User: The target is a bacterial antitoxin of the HicB family, from a type II toxin-antitoxin system.

Target sequence: MEYEIVIEKEEDPKAGYSVYCPALPGCFSNGRTPAEARRNMREAMELFVQTLRSHDVPIPRPRKTVRIDQLKLAVPA

Starting antibody Fv, numbered sequentially along each chain: VH: EVQLVESGGGLVQPGGSLRLSCATSGYTLTPYAMHWVRQAPGKGLEWVASILVPNGGTNYNQRFKGRFTISLDKSKRTAYLQMNSLRAEDTAVYYCASGGTILFEYWGQGTLVTVSS VL: DIQMTQSPSSLSASVGDRVTITCRASQSDPGNGTTFLHWYQQKPGKAPKVLISYYSYLQSGVPSRFSGSGSGTDFTLTISSLQPEDFATYYCQHNYGRGSTFGQGTKVEIK

Co-folded model of the target and the binder:
Amino acid sequence: MEYEIVIEKEEDPKAGYSVYCPALPGCFSNGRTPAEARRNMREAMELFVQTLRSHDVPIPRPRKTVRIDQLKLAVPA
Amino acid sequence: EVQLVESGGGLVQPGGSLRLSCATSGYTLTPYAMHWVRQAPGKGLEWVASILVPNGGTNYNQRFKGRFTISLDKSKRTAYLQMNSLRAEDTAVYYCASGGTILFEYWGQGTLVTVSS
Amino acid sequence: DIQMTQSPSSLSASVGDRVTITCRASQSDPGNGTTFLHWYQQKPGKAPKVLISYYSYLQSGVPSRFSGSGSGTDFTLTISSLQPEDFATYYCQHNYGRGSTFGQGTKVEIK
């Protein structure tokens, strides 16, 4: 199964990047770079799933595919 | 048996700083996460911050953005909460908790922080 | 941010009564629409303890008179026959995105 993750650059440059998975509520991690955040997030997601299984909780399914796009808008003065 | 013991609470003036500690023991396996939760006198529970034990990932309640920092010393099995720029409304009992990533399975007894002139 | 609202804020009841506490999320998770919900009991001067995890799973050692149910935005904790040791404050806690929020609490008192 594929899960979408959200990687965000923190406002404080020293804080690096945060990451979470919308389909796995409360599952999070961080990294100094997007690549590190992604690697750490994989570990966090594996632990999250192990916790759910240990409690016999069904693992949430991945969400529908989401597309992020950009449009230019001429904003009137 | 699993035990969490908070320390470092006390009286501090507004604008001051304080570091709380949470020493843990008795786990068969290392917990996945450590958390701080606070409770102002006569009020409900408020989540403060969490840290993942394996990789140090952190998450914060936005109310404390920039003022509070959670950290972990794995060798001492101790989590910390560094609190800066304290205000009177930060007066509360601060609990540490542990367990899975989202469920607060084990709790300490709490440590009282009083912010007052 | 998702807010959790518990009802009632307090109640008075007698031993043997059936007690129902509700917890309502202000909205589903803005991401994937997935949340988890847990119930905690707190007695005066003590730390909270987990009663029910993931909507309806009783923690070890919790009496069967406690039950949890619900889905979506509405969740219920039920005590089928209130006992003297059940007079306490009850909190729901839910997880969303990367955050966690407690309800404001429901105090259960002796009538």

Model: All structures and binding outcomes here are computer predictions, not measurements.

User: Heavy Gly57 in CDR-H2 grazes target Phe28, Ser29 and Asn30. Describe the change in predicted affinity from substituting glycine 57 to lysine.

Model: Predicted affinity falls sharply, and no reliable complex emerges. A long side chain probably cannot fit where this loop runs beside the target's strand. The starting design remains the template for the next substitution.

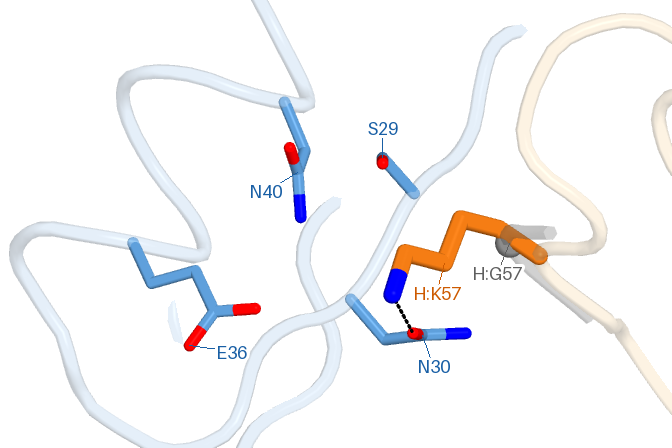
Heavy glycine 57 to lysine, with the old residue gray, the new orange, and target Ser29, Asn30 and Asn40 blue. In every panel, a dashed line is a polar contact in that particular model; the text follows the consensus of the predictions, so the two can differ.

User: Heavy Ser50 in CDR-H2 rests against target Phe28. By your best estimate, does serine 50 to tyrosine strengthen, weaken or preserve binding?

Model: It weakens binding, by this estimate. The tyrosine hydrogen-bonds to the backbone of target Phe28, but heavy Leu52 loses that residue and heavy Tyr32 loses target Leu47. The ring seems to displace its neighbours, and the template stays.

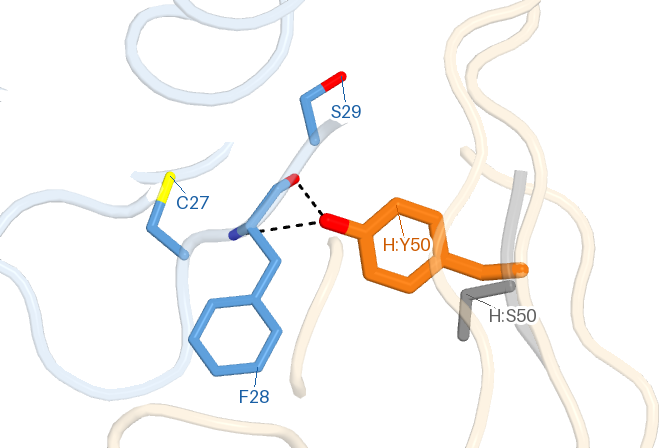
Heavy serine 50 to tyrosine near target Phe28, with the old binder laid onto the new pose.

User: Heavy Leu52 in CDR-H2 also leans on target Phe28. I'm worried leucine 52 to tyrosine might wreck binding. Should I be?

Model: Yes, binding is predicted to worsen, so leucine stays. The tyrosine touches target Phe28 and Ala44 and hydrogen-bonds to the former's backbone, yet heavy Tyr32 again leaves target Leu47. Accommodating the ring may cost more than the bond repays.

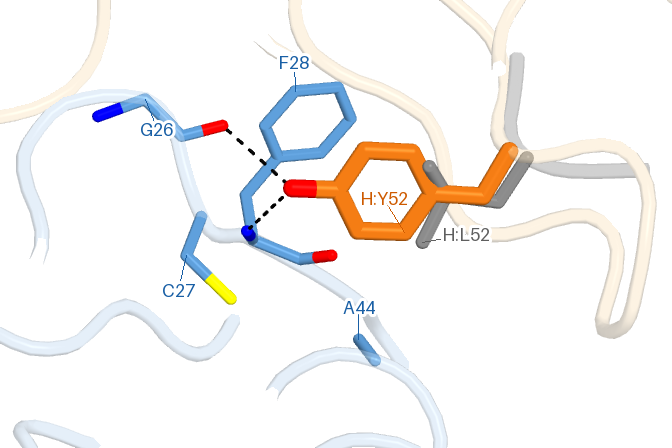
Heavy leucine 52 to tyrosine beside target Phe28 and Ala44.

User: This round combines heavy serine 50 to tyrosine with light glycine 31 to proline, phenylalanine 36 to glutamate and tyrosine 57 to leucine. The serine meets target Phe28. In CDR-L1, the glycine brushes target Arg63 and the phenylalanine nestles among target Pro25, Phe48, Leu52 and Pro60. The CDR-L2 tyrosine lies along target His55, Asp56 and Val57. How would you characterise the impact on the bound state?

Model: The modelled bound state is greatly destabilised, with no dependable arrangement, and nothing is kept. A charged glutamate in a hydrophobic patch is a plausible cause, but the heavy substitution is already unfavourable alone, and the effects cannot be separated.

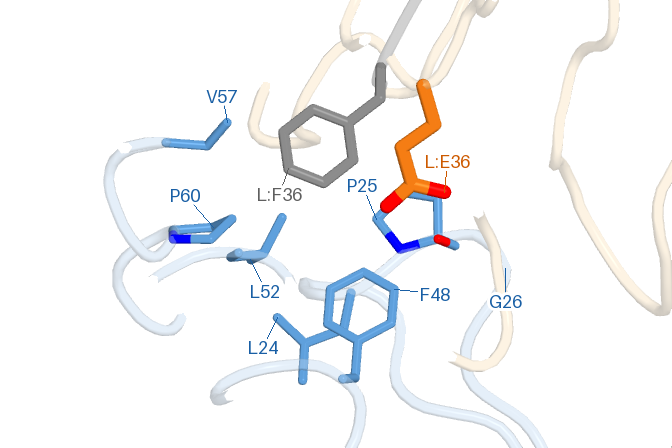
Light phenylalanine 36 to glutamate among target Pro25, Phe48, Leu52 and Pro60.

User: Heavy Gly100 in CDR-H3 only just reaches target Thr51. Does glycine 100 to aspartate reduce affinity?

Model: No, predicted affinity seems steady. The aspartate settles against target Thr51, so there appears to be room for a side chain, though this one brings no clear benefit. The template keeps glycine.

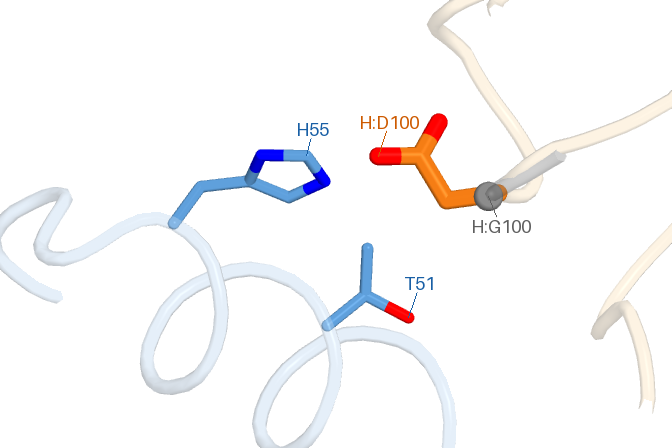
Heavy glycine 100 to aspartate near target Thr51 and His55.

User: Back at heavy Gly57, which skims target Phe28 through Asn30, does glycine 57 to aspartate disrupt association?

Model: Yes, association is predicted to be severely disrupted, leaving no trustworthy structure. Since opposite charges both fail, the likelier problem is lack of space or a backbone shape that needs glycine. The template is unchanged.

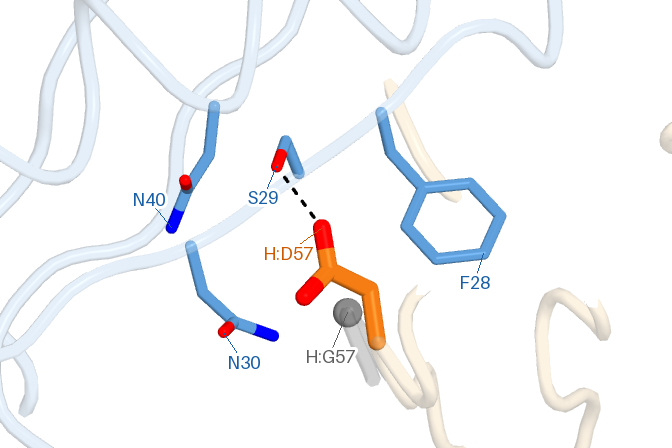
Heavy glycine 57 to aspartate beside target Phe28, Ser29 and Asn30.

User: Take heavy leucine 103 to phenylalanine with light phenylalanine 36 to tyrosine, tyrosine 96 to asparagine and arginine 98 to phenylalanine. The CDR-H3 leucine grazes target His55, and light Phe36 fills the hydrophobic patch. In CDR-L3, Tyr96 brushes target Pro25, while light Arg98 forms a salt bridge with target Glu8 and contacts target Ser18 and Tyr20. Describe the change in predicted affinity.

Model: Predicted affinity falls, so the template stands. Heavy Phe103 presses on target His55, and light Asn96 takes over from light Gly97 in bonding to the backbone of target Gly26. However, light Tyr36 lacks the contacts with target Phe48 and Leu52, and light Phe98 finds no lasting partner. Those losses may outweigh the gains, though neither is isolated.

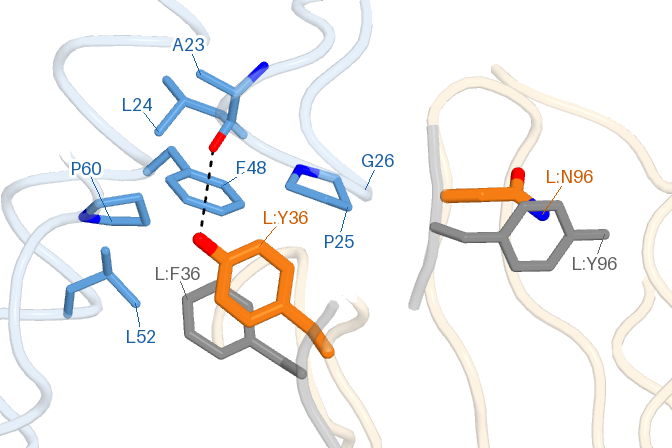
Light phenylalanine 36 to tyrosine and tyrosine 96 to asparagine, with target Pro25, Gly26, Phe48 and Pro60.

User: Light Gly31 has marginal contact with target Arg63. Would you estimate that glycine 31 to lysine strengthens, weakens or preserves binding?

Model: It preserves binding, by this estimate, and is not adopted. The lysine also hardly meets target Arg63, suggesting that it stays largely in solvent. Elsewhere, heavy Thr101 gains contact with target Phe48, to no evident advantage.

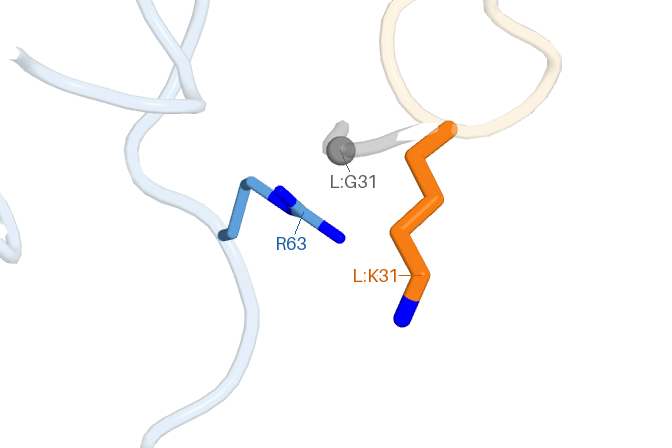
Light glycine 31 to lysine near target Arg63, with the old binder laid onto the new pose.

User: Should I worry that heavy serine 50 to histidine, at the contact with target Phe28, might wreck binding?

Model: Yes, binding is predicted to worsen greatly, and the antibody cannot be placed with confidence. Both rings tried here do harm, which suggests a tight space, although size does not explain why histidine fares worse than tyrosine. Serine stays.

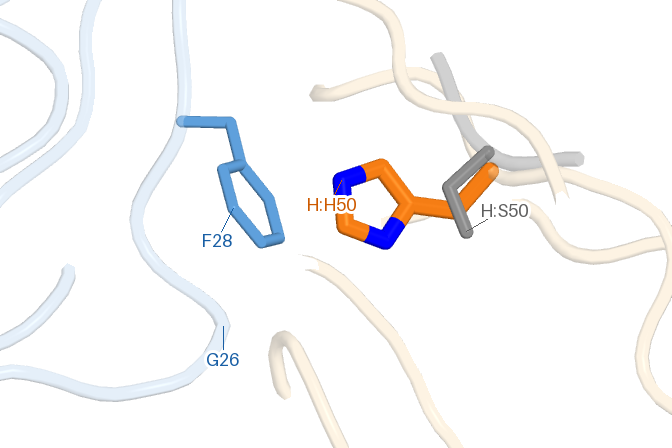
Heavy serine 50 to histidine beside target Gly26 and Phe28.

User: This round is all heavy chain: tyrosine 32 to tryptophan, asparagine 55 to aspartate, threonine 58 to isoleucine and isoleucine 102 to tryptophan. The CDR-H1 tyrosine touches target Leu47, and the CDR-H3 isoleucine touches target Gly26 and Phe48. In CDR-H2, the asparagine hydrogen-bonds to target Asn40 and Glu43, and the threonine to target Asn30. How is the bound state affected?

Model: It is strongly destabilised in the prediction, with no credible complex to inspect. Aspartate could repel target Glu43, isoleucine lacks threonine's hydroxyl, and the tryptophans may be too bulky. Any of these could be responsible, and none carries forward.

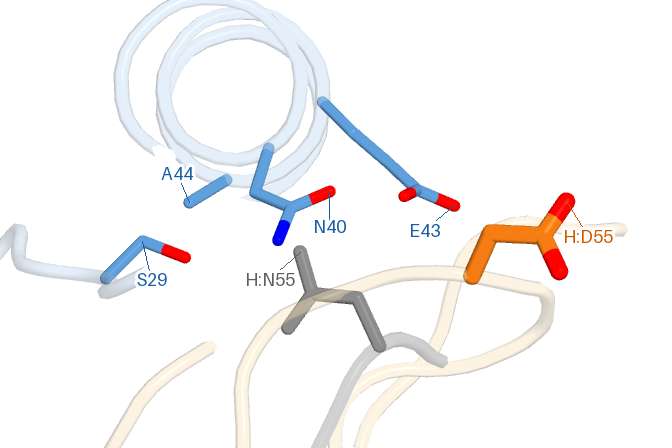
Heavy asparagine 55 to aspartate near target Asn40 and Glu43.

User: Consider heavy glycine 57 to tyrosine with light aspartate 29 to asparagine, threonine 34 to arginine and arginine 98 to tyrosine. The glycine borders the target's strand, and light Arg98 pairs with target Glu8. In CDR-L1, Asp29 has no regular partner and Thr34 rests on target Pro60. Does this reduce affinity?

Model: Yes, computed affinity drops steeply, without a convincing bound structure, so the template holds. Replacing heavy Gly57 might be enough, given the lysine and aspartate results, though losing the salt bridge could contribute.

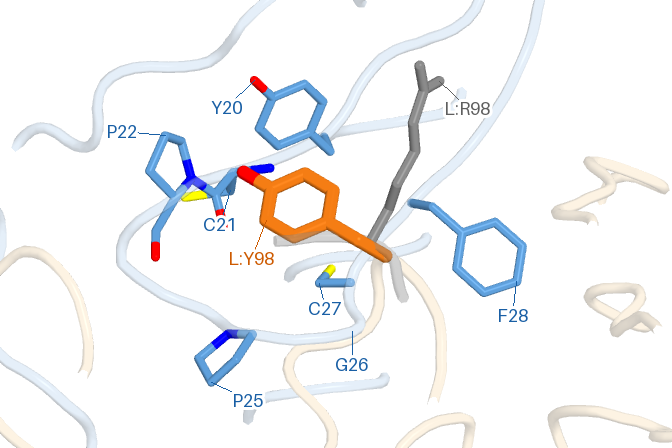
Light arginine 98 to tyrosine near target Tyr20 and Pro22, with the variant laid onto the earlier design's pose.

User: Heavy Thr101 in CDR-H3 lightly touches target Gly26 and Phe48. Does threonine 101 to serine disrupt association?

Model: No, association is predicted to be promoted, and this becomes the template. The serine hydrogen-bonds to the backbone of target Gly26 and sits against target Phe48. Shedding a methyl group may let the hydroxyl approach more closely. Heavy Tyr32 also reaches target Phe48, light Thr34 meets target Val57, and light Asn32 forms a backbone hydrogen bond with target Arg61.

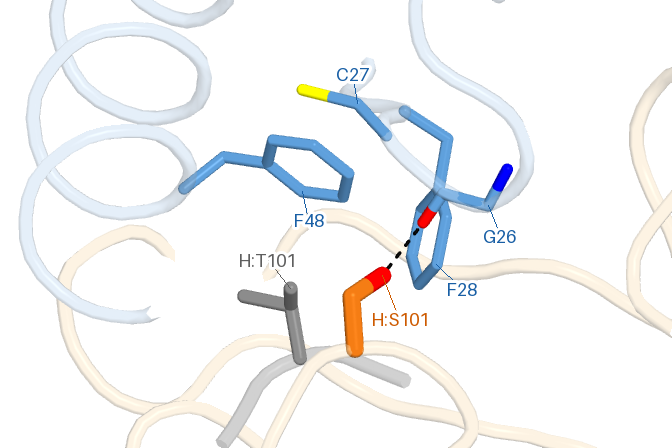
Heavy threonine 101 to serine beside target Gly26 and Phe48.

User: Next comes heavy alanine 33 to leucine with light proline 30 to isoleucine, asparagine 95 to isoleucine and glycine 97 to tyrosine. The first two, in CDR-H1 and CDR-L1, make no consistent contact. The CDR-L3 pair now only skim target Pro25, with the glycine also near target Gly26. Describe the change in predicted affinity.

Model: Predicted affinity rises, and all four enter the template. Heavy Leu33 meets target Phe28, light Ile95 covers target Pro25, and light Tyr97 lies against target Tyr20 and Pro22, while light Ile30 stays unengaged. Heavy Leu52 shifts from target Phe28 to Ala44. Heavy Tyr32 and Ser101 lose hydrogen bonds to the target backbone but reach target Thr51 and His55, respectively. Added hydrophobic packing probably outweighs the losses, though no single substitution can take the credit.

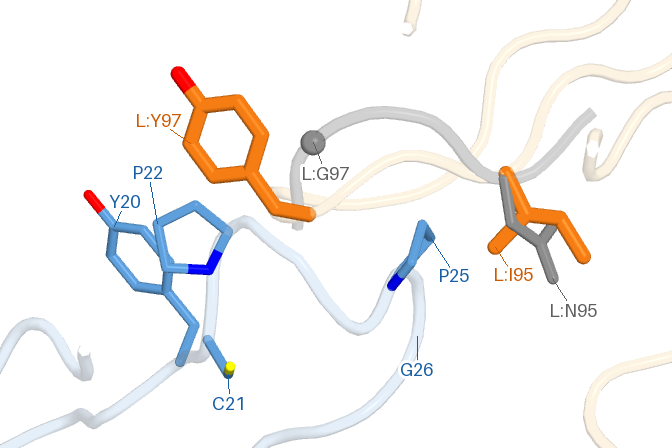
Light glycine 97 to tyrosine and asparagine 95 to isoleucine, with target Tyr20, Pro22 and Pro25.

User: Light Thr34 now hydrogen-bonds to the backbone of target Pro58. By your estimate, does threonine 34 to phenylalanine strengthen, weaken or preserve binding?

Model: It weakens binding, by this estimate, so threonine stays. The ring spreads over target Pro58, Ile59 and Pro60 but cannot supply that bond. Light Phe36 loses target Pro60 and light Asn32 loses its bond to target Arg61, although heavy Asn55 gains one to target Ser29. The bulk likely disturbs the fit of CDR-L1.

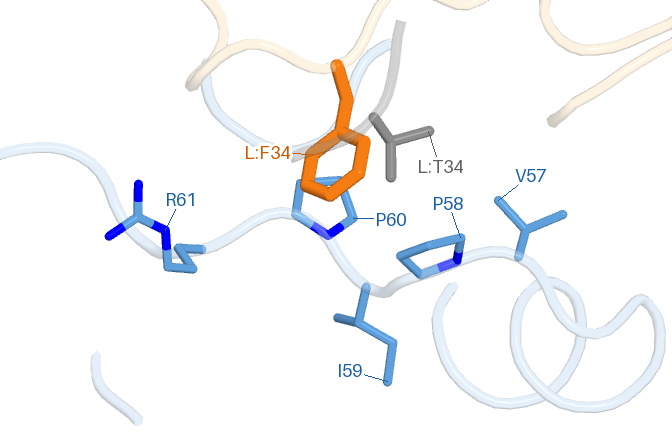
Light threonine 34 to phenylalanine beside target Pro58, Ile59 and Pro60.

User: Heavy Asn59 in CDR-H2 sits against target Phe28. I'm worried asparagine 59 to threonine might wreck binding. Should I be?

Model: Yes, binding is predicted to worsen, and the template keeps asparagine. Threonine still touches target Phe28, so the local contacts do not explain the result. Changes elsewhere are mixed: for example, heavy Asn55 gains contacts while light Asn32 loses its bond to target Arg61.

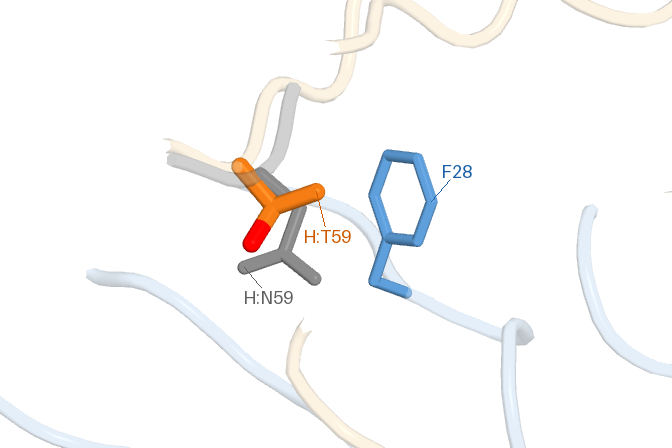
Heavy asparagine 59 to threonine next to target Phe28.

User: Light Tyr57 in CDR-L2 has no stable target contact in this template. How would you characterise the impact of tyrosine 57 to arginine on the bound state?

Model: The modelled bound state is stabilised, and arginine joins the template. It hydrogen-bonds to the backbone of target His55 and Asp56, probably because its long side chain can present hydrogen-bond donors to their carbonyl oxygens.

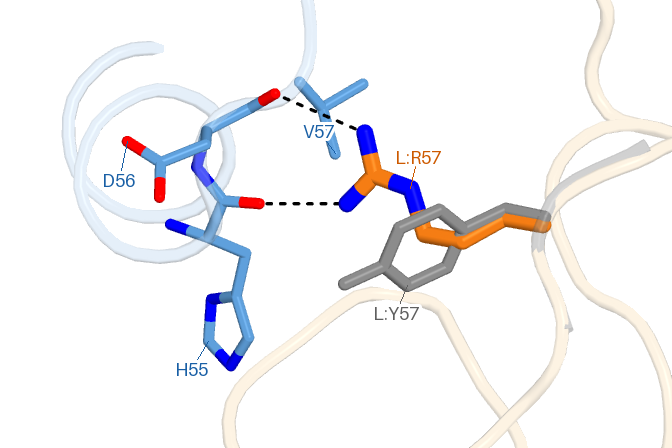
Light tyrosine 57 to arginine beside target His55, Asp56 and Val57.

User: Which design comes out best overall?

Model: The current template, which has a confidently modelled interface and far better predicted binding than the start. It carries heavy Leu33 and Ser101 with light Ile30, Arg57, Ile95 and Tyr97.

Its sequence: VH: EVQLVESGGGLVQPGGSLRLSCATSGYTLTPYLMHWVRQAPGKGLEWVASILVPNGGTNYNQRFKGRFTISLDKSKRTAYLQMNSLRAEDTAVYYCASGGSILFEYWGQGTLVTVSS VL: DIQMTQSPSSLSASVGDRVTITCRASQSDIGNGTTFLHWYQQKPGKAPKVLISYYSRLQSGVPSRFSGSGSGTDFTLTISSLQPEDFATYYCQHIYYRGSTFGQGTKVEIK

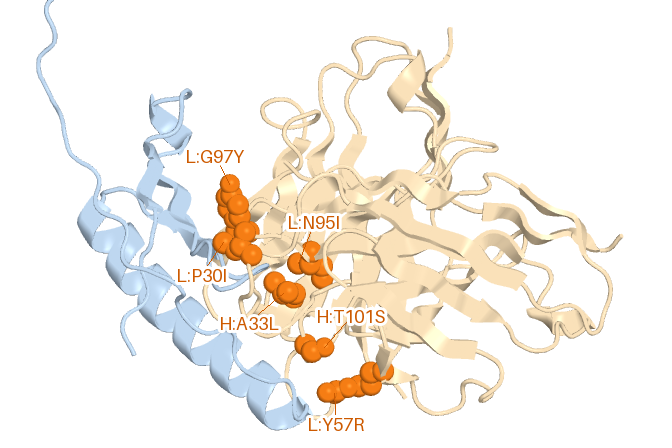
The whole final complex, with the target pale blue, the binder pale orange and side chains that differ from the start as orange spheres.

User: What does this target want from a binder?

Model: The predictions favour closely fitted hydrophobic contacts supported by hydrogen bonds to the target backbone. Heavy Leu33, Ser50 and Asn59 surround target Phe28, while heavy Tyr32, Leu52, Pro54 and Ile102 cover the target helix from Ala44 to Thr51. Light Phe36 gives the patch around target Phe48 and Pro60 a nonpolar ring. Light Ile95 and Tyr97, favoured as part of a group, extend the packing to target Pro25, Pro22 and Tyr20.

Among polar side chains, the predictions favour a small serine at heavy 101, threonine at light 34 and a far-reaching arginine at light 57. Heavy Asn55 and Thr58 supply hydrogen bonds and light Arg98 a salt bridge to target Glu8. All three look worth keeping, although they are changed only in combinations.

Above all, the predictions argue against replacing heavy Gly57. They also disfavour aromatic rings at heavy 50, heavy 52 and light 34, threonine at heavy 59 and, less certainly, polar groups at light 36. On this target, a larger side chain that gains contacts can still lower predicted binding when its neighbours lose theirs.